The target was nuclear receptor 2C2-associated protein, from Metazoa, possibly represented here by a single domain. Its site consisted mostly of loops bearing aromatic, polar and charged side chains.

Target sequence: MAHSLVCPETVSRVSSVLNRNTRQFGKKHLFDQDEETCWNSDQGPSQWVTLEFPQCICVSQLQIQFQGGFSSRQGRLEGSLGSEALSKIVDFYPEDNNSLQTFPVPPAEVDRLKVTFEDTTDFFGRVVIYHLRVLGKKKE

Starting minibinder, 92 residues: GRLSEEIFEKYKSLLEIILIAGLKKHKSKDTNKNISRNFEHHLAFLEYLKNGPNEEGEEEDEEEYKEYDYSDEELEIIAALIVIEFYMIAFQ

Modelled complex:
Amino acid sequence: MAHSLVCPETVSRVSSVLNRNTRQFGKKHLFDQDEETCWNSDQGPSQWVTLEFPQCICVSQLQIQFQGGFSSRQGRLEGSLGSEALSKIVDFYPEDNNSLQTFPVPPAEVDRLKVTFEDTTDFFGRVVIYHLRVLGKKKE
Amino acid sequence: GRLSEEIFEKYKSLLEIILIAGLKKHKSKDTNKNISRNFEHHLAFLEYLKNGPNEEGEEEDEEEYKEYDYSDEELEIIAALIVIEFYMIAFQ
Repeated sequence: MAHSLVCPETVSRVSSVLNRNTRQFGKKHLFDQDEETCWNSDQGPSQWVTLEFPQCICVSQLQIQFQGGFSSRQGRLEGSLGSEALSKIVDFYPEDNNSLQTFPVPPAEVDRLKVTFEDTTDFFGRVVIYHLRVLGKKKE
Repeated sequence: GRLSEEIFEKYKSLLEIILIAGLKKHKSKDTNKNISRNFEHHLAFLEYLKNGPNEEGEEEDEEEYKEYDYSDEELEIIAALIVIEFYMIAFQ
């Protein structure tokens, strides 16, 4: 069983949090493995998550579980290593449902990732995500 | 501005009516869980329009907090759109 490369030392940030209610809707709920908690963004034309890993990883797969009704039709994964600027790795196209969806990623060596969600199904541009998992290998 | 308590209660009552009807229509455990979760998320947005930012919110690692200043007319249009969106989910 593959485990996410996100760990306590990973620094995460999100574009927004509904009502600034970080306790209820904050970014920590993307990674806490609790099926009842989620990141709920605020309104806006696009939403994103950034991850900074303590070491280089080779990302090969994303897994994302949305709340149906609060998903995006287009996602973009960008990454960089060291002092490099972010560059695109892959586009992906989620379905609007509650399943844990798997997106293949061309293997990429990175220590920073940005996942961007656009063309949201919600009228107001919000996303609701229960789990975001980054799969691959640690480089050590 | 902010939604008045009177207008908030009007649209909250509409969300509740839609919730009850949607749960009766579908009768599937999975569908009803999805509808209930959607109700909660739609209500949370409506509550934000009334109350503004959560005073208990912590400093975020988010890029930047945005505050929206809506007119009374815009607020009621947004509240109506929230209800319409939830209706579409509950009865699709």

All structures and changes in binding described here came from computation, not measurement. Each candidate was made from the baseline, the best design so far, and compared with it.

The first replacement was E to Q at position 85, in the binder's third helix. E85 had contacted target F123 and formed a salt bridge with R126, but lay near the like-charged D122. Predicted binding improved, and this became the baseline. Q85 gave up the salt bridge, kept the hydrogen bond to the F123 backbone and added one to D122. The neutral amide probably turned a repulsion into an attraction.

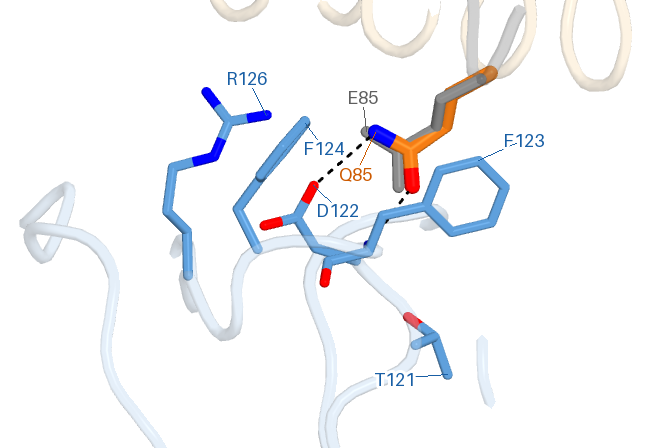
E to Q at position 85 near target D122, F123 and R126, with the old side chain gray, the new one orange and the target blue. Throughout, dashed lines are the polar contacts of just the one model drawn; the description keeps to bonds found in a majority of the models.

Next came K to I at position 66, a loop residue with no lasting target contact. Neither version was predicted to bind better. I66 also stayed clear of the target, and K66 was retained.

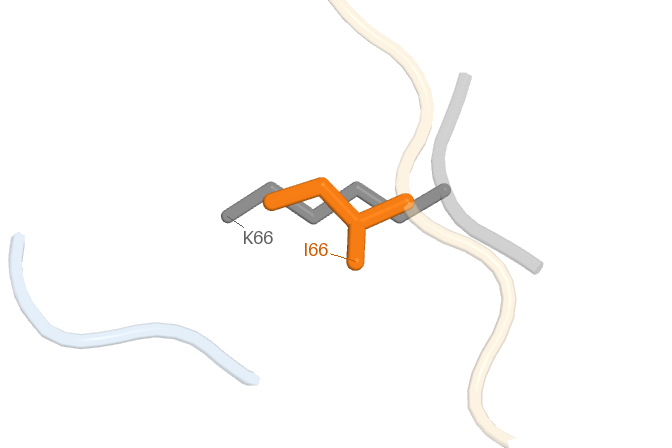
K to I at position 66, with no target residue close enough to draw.

In the same loop, E to S at position 62 replaced a side chain resting against target S16 and V17. The candidate was expected to associate about as readily as the baseline, which stood. S62 lay against S15 and S16, apparently an even trade.

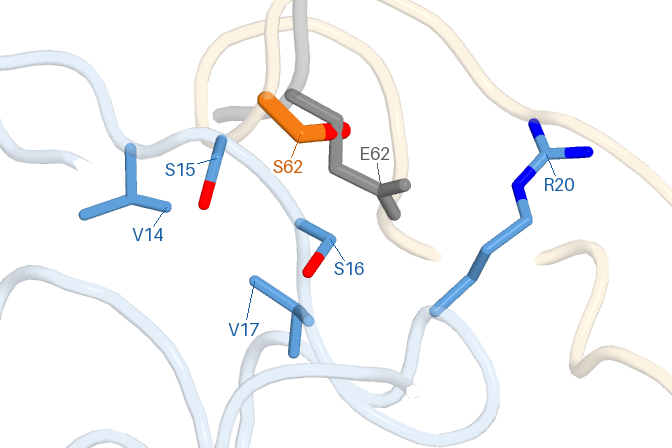
E to S at position 62 near target S15, S16 and V17.

E to K at position 6 reversed a charge in the first helix, at a residue that did not engage the target. Predicted affinity was preserved, and the baseline stayed. K6 found no partner either.

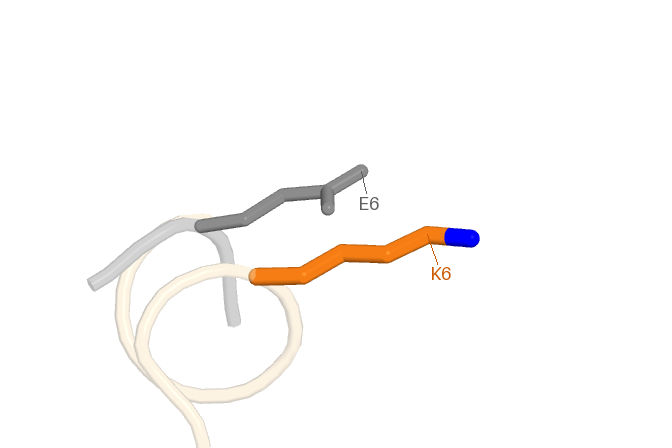
E to K at position 6, with no target residue within drawing range.

M to L at position 88 altered a third-helix residue that only grazed target F123. This left modelled binding essentially alone and was not adopted. L88 lost that faint contact, which presumably had contributed little.

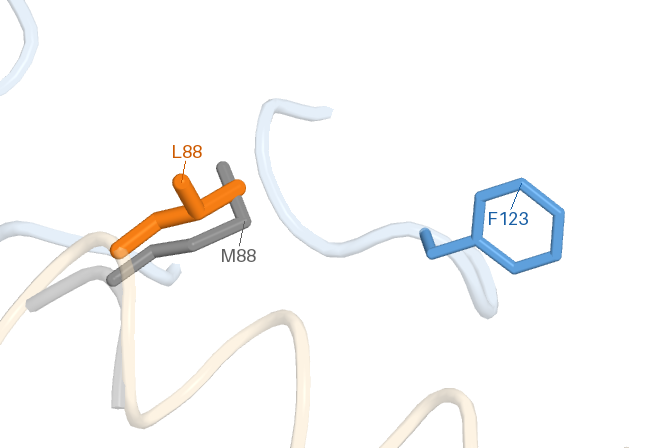
M to L at position 88 near target F123.

E to P at position 62 put a rigid residue where the glutamate had met target S16 and V17. The prediction favored neither design, so E62 remained. P62 made no stable contact, and binder D61 lost its salt bridge to target K27, suggesting that these loop contacts were dispensable.

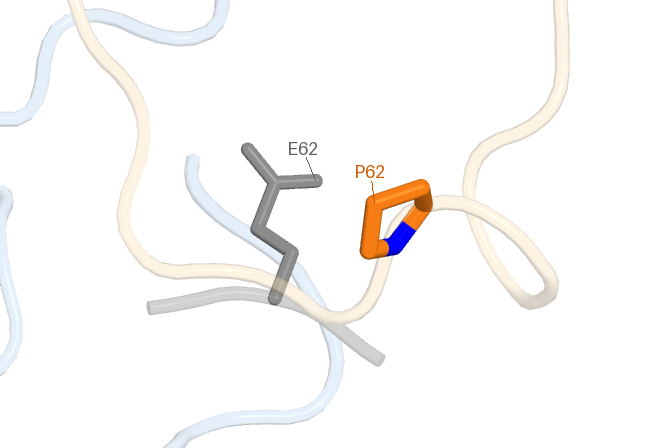
E to P at position 62, with the old binder laid onto the new pose and no target residue near enough to draw.

G to T at position 57 added a side chain to a loop residue that brushed target T22. Candidate and baseline were computed to bind about equally, and the baseline stood. T57 leaned on target R20 and hydrogen-bonded to its backbone, but small contacts lost by binder D61 and E62 may have offset this.

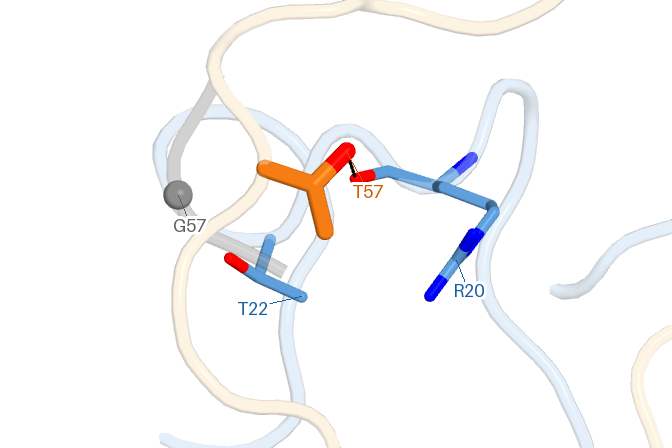
G to T at position 57 near target R20 and T22.

One candidate combined F to L at position 45, E to D at position 56 and E to Y at position 63. F45, in the second helix, had packed against target L18, F124 and R126. In the loop, E56 had skimmed target R23, while E63 had lain on W48 and paired backbones with V14. Predicted affinity slipped, and the set was dropped. L45 exchanged L18 for Q43, D56 made no lasting contact, and Y63 shifted to S16 and T22. Losing the aromatic ring at 45 was a plausible cause, but no single replacement could be blamed.

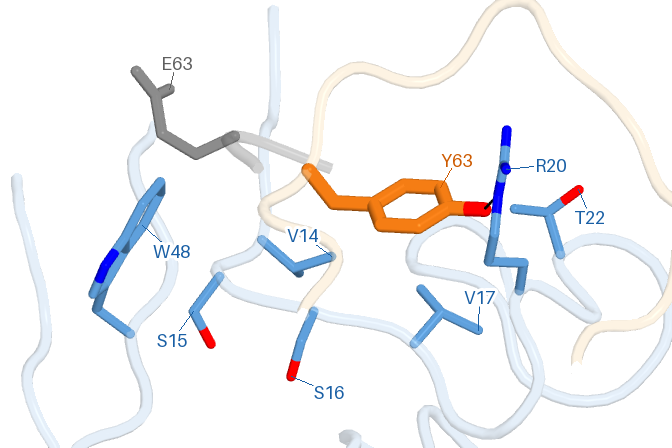
E to Y at position 63 near target V14, S16, T22 and W48.

E to D at position 63 shortened the residue that met target V14 and W48. Computed binding hardly moved, and E63 was kept. D63 only skimmed V14 and S15, so the backbone pairing and W48 contact seemed unnecessary.

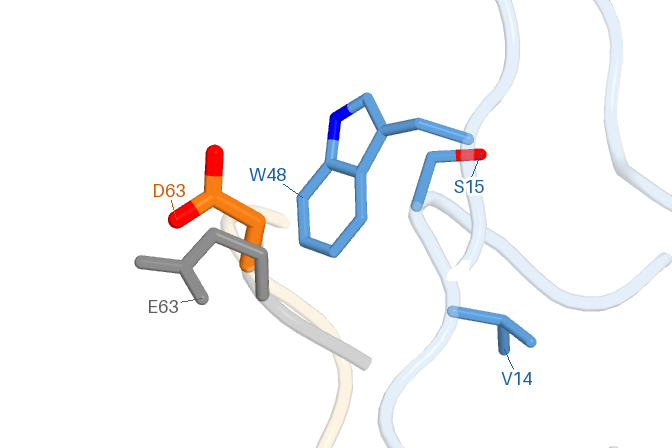
E to D at position 63 near target V14, S15 and W48.

L to K at position 81 placed a charge on a third-helix residue packed against target F124. Neither design emerged as the better predicted binder, and L81 stayed. K81 still lay against F124, its hydrocarbon stem probably standing in for leucine.

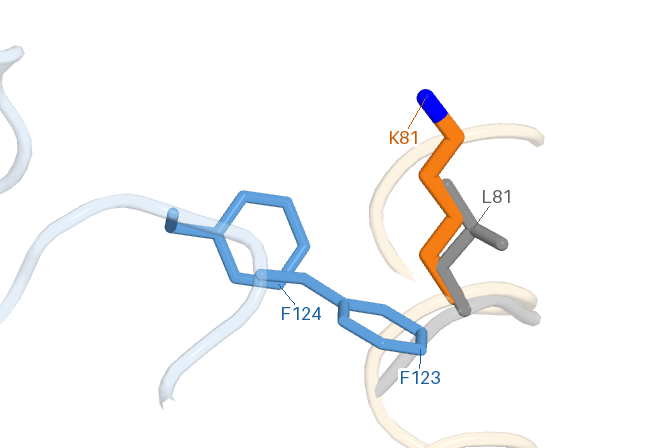
L to K at position 81 near target F123 and F124.

R to F at position 37 changed a second-helix residue that formed a salt bridge with target E36, hydrogen-bonded to the E35 backbone and packed against Q67 and Y130. The candidate was predicted to associate far less readily and was discarded. F37 kept the packing but lost both polar interactions. This acidic patch apparently needed a positively charged hydrogen-bond donor, which a phenyl ring could not supply.

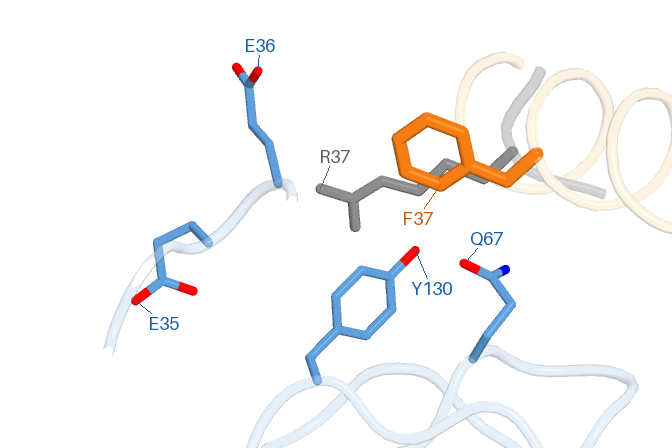
R to F at position 37 near target E35, E36, Q67 and Y130.

F to I at position 45 was tried alone, replacing the ring that lay against target L18, F124 and R126. Modelled affinity fell, so F45 was retained. I45 kept L18 and R126 and reached F70, but lost F124. Like leucine earlier, it probably filled the space less well than a broad aromatic ring.

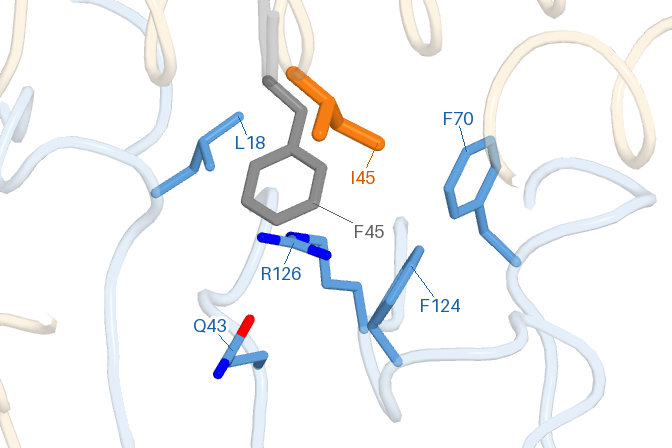
F to I at position 45 near target L18, F70, F124 and R126.

I to Y at position 89 enlarged a third-helix residue that just reached target G69. Predicted binding improved, and the candidate became the baseline. Y89 packed against target G68 and hydrogen-bonded to N98. The glycines likely left room for a flat ring, whose hydroxyl could reach a polar partner beyond isoleucine's range.

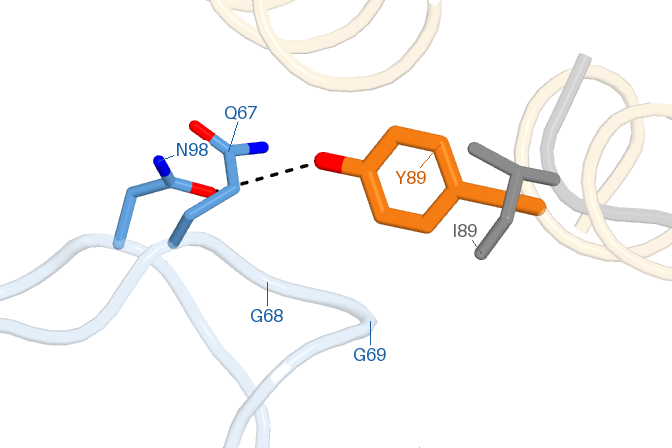
I to Y at position 89 near target G68, G69 and N98.

K to I at position 66 was repeated on this baseline, where the lysine still had no stable partner. Again the prediction preferred neither, and K66 stayed. I66 did not engage the target.

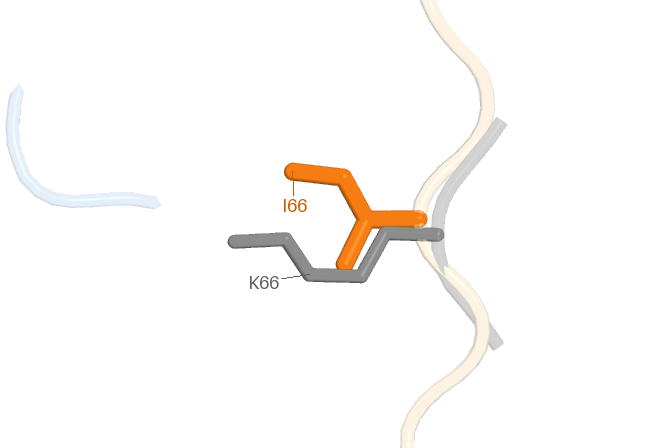
K to I at position 66, with no target residue near enough to show.

M to L at position 88 also returned, with the methionine still grazing target F123. The candidate was expected to bind as readily as the baseline and was set aside. As before, L88 had no lasting contact.

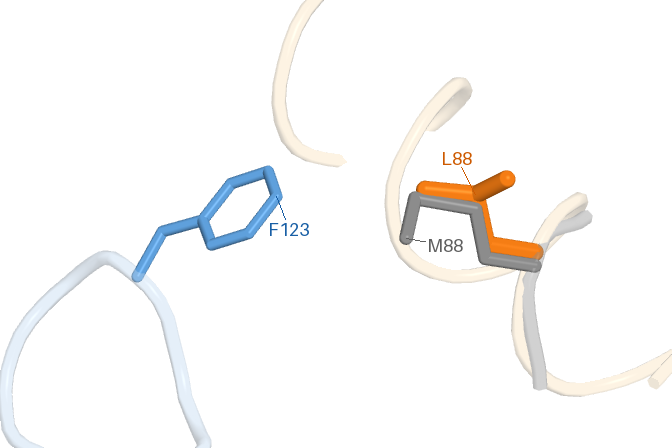
M to L at position 88 beside target F123.

Y to F at position 65 removed the hydroxyl from a loop residue lying against target R20. Computed affinity held steady, and Y65 remained. F65 kept the contact, suggesting that the ring sufficed for it.

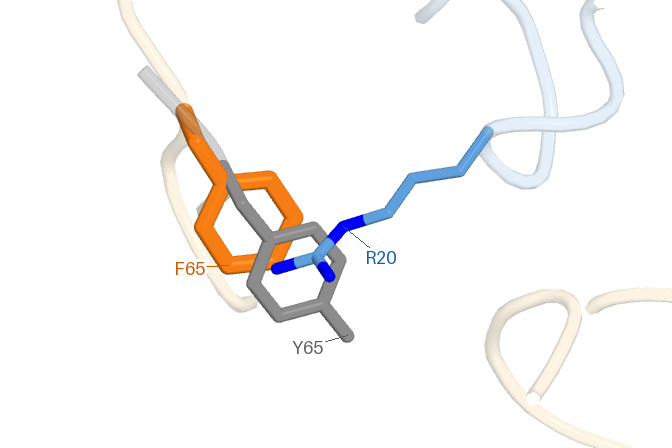
Y to F at position 65 near target R20.

E to Q at position 62 neutralized a residue that by then only brushed target V14. Modelled binding was about unchanged, as was the baseline. Q62 hydrogen-bonded to the target V17 backbone without evident benefit, consistent with a tolerant position.

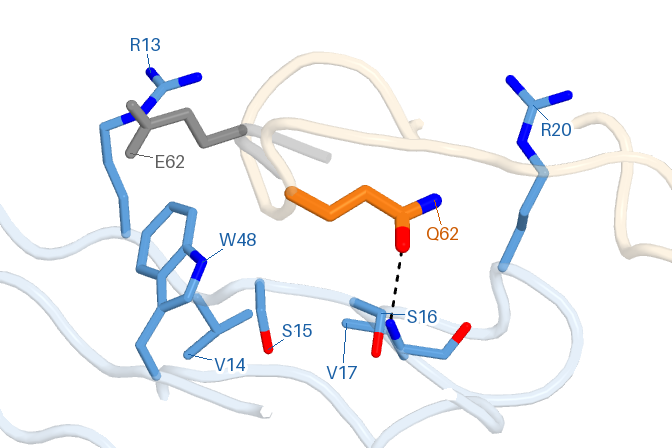
E to Q at position 62 near target V14, S16 and V17.

Another candidate combined E to K at position 58, Y to G at position 65 and I to S at position 78. Loop residue E58 had skimmed target R20, N21 and T22, Y65 had rested on R20, and I78, in the third helix, had packed against F124. The baseline was the better predicted binder and was kept. K58 brought a positive charge against R20, G65 scarcely reached R20, and the small, polar S78 still met F124. Repulsion, a looser loop or weaker hydrophobic packing could each have contributed.

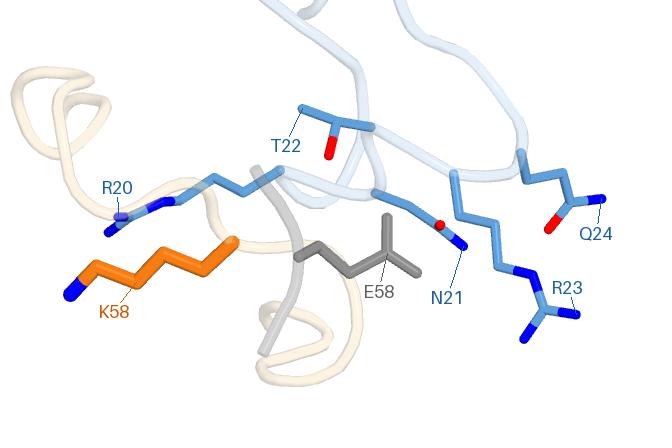
E to K at position 58 near target R20, N21 and T22.

H to N at position 42, E to S at position 62 and K to I at position 66 were then made together. H42, in the second helix, had packed against target F70, E62 had brushed V14, and K66 had lacked a partner. The candidate was predicted to associate more readily and became the baseline. N42 scarcely touched F70, S62 lay against V14 and S16, and I66 now packed against P45. Binder H41 gained a backbone hydrogen bond with target R126, and Y65 gained contacts with S16 and the V17 backbone. The interface may have settled more closely. S62 and I66 had each been neutral on earlier baselines, but N42 was never tested alone, so none could take the credit.

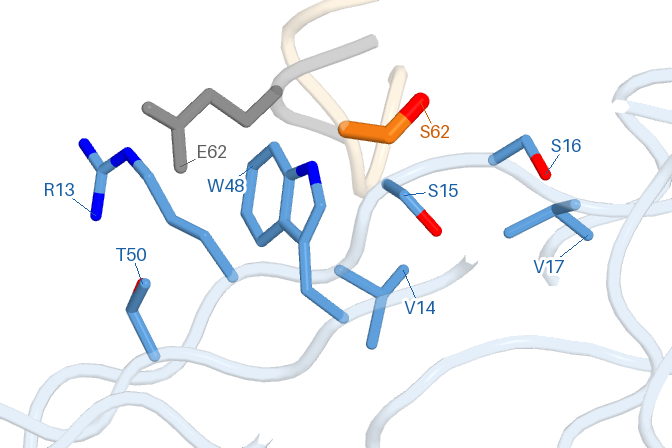
E to S at position 62 near target V14, S15 and S16.

That candidate was the best overall, carrying N42, S62, I66, Q85 and Y89. It was predicted to bind far better than the starting design, with a confidently modelled interface.

Final sequence: GRLSEEIFEKYKSLLEIILIAGLKKHKSKDTNKNISRNFEHNLAFLEYLKNGPNEEGEEEDSEEYIEYDYSDEELEIIAALIVIQFYMYAFQ

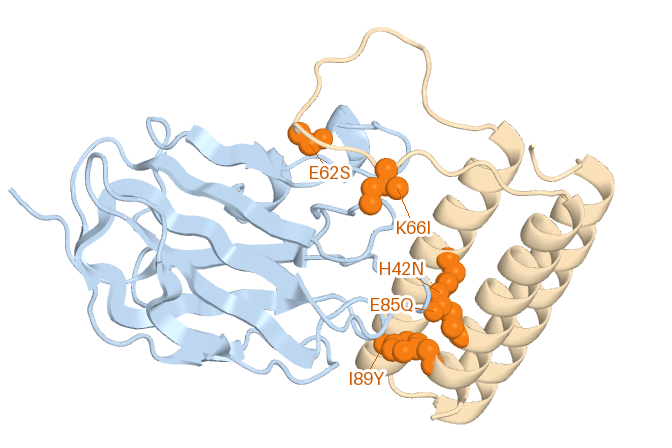
The final complex, with the target pale blue, the binder pale orange and side chains that differ from the start as orange spheres.

The predictions favored a binder anchored by its second and third helices. Position 37 called for arginine facing target E35 and E36, and position 45 for an aromatic ring against L18, F124 and R126. Position 85 did better with a neutral amide beside target D122, and position 89 with a tyrosine spanning G68 and N98. Binder K33, N38 and H41 supplied further polar contacts, while I78, L81 and I82 covered target F124, though of these only position 81 was varied alone, and it tolerated lysine.

The long loop was generally forgiving of single replacements, and extra hydrogen bonds there brought no clear predicted gain. N42, S62 and I66 were favored only as a set. The predictions argued against losing the arginine at 37, a smaller aliphatic residue at 45 and an acid beside target D122. Less certainly, they disfavored adding positive charge near target R20 while trimming the side chains at 65 and 78.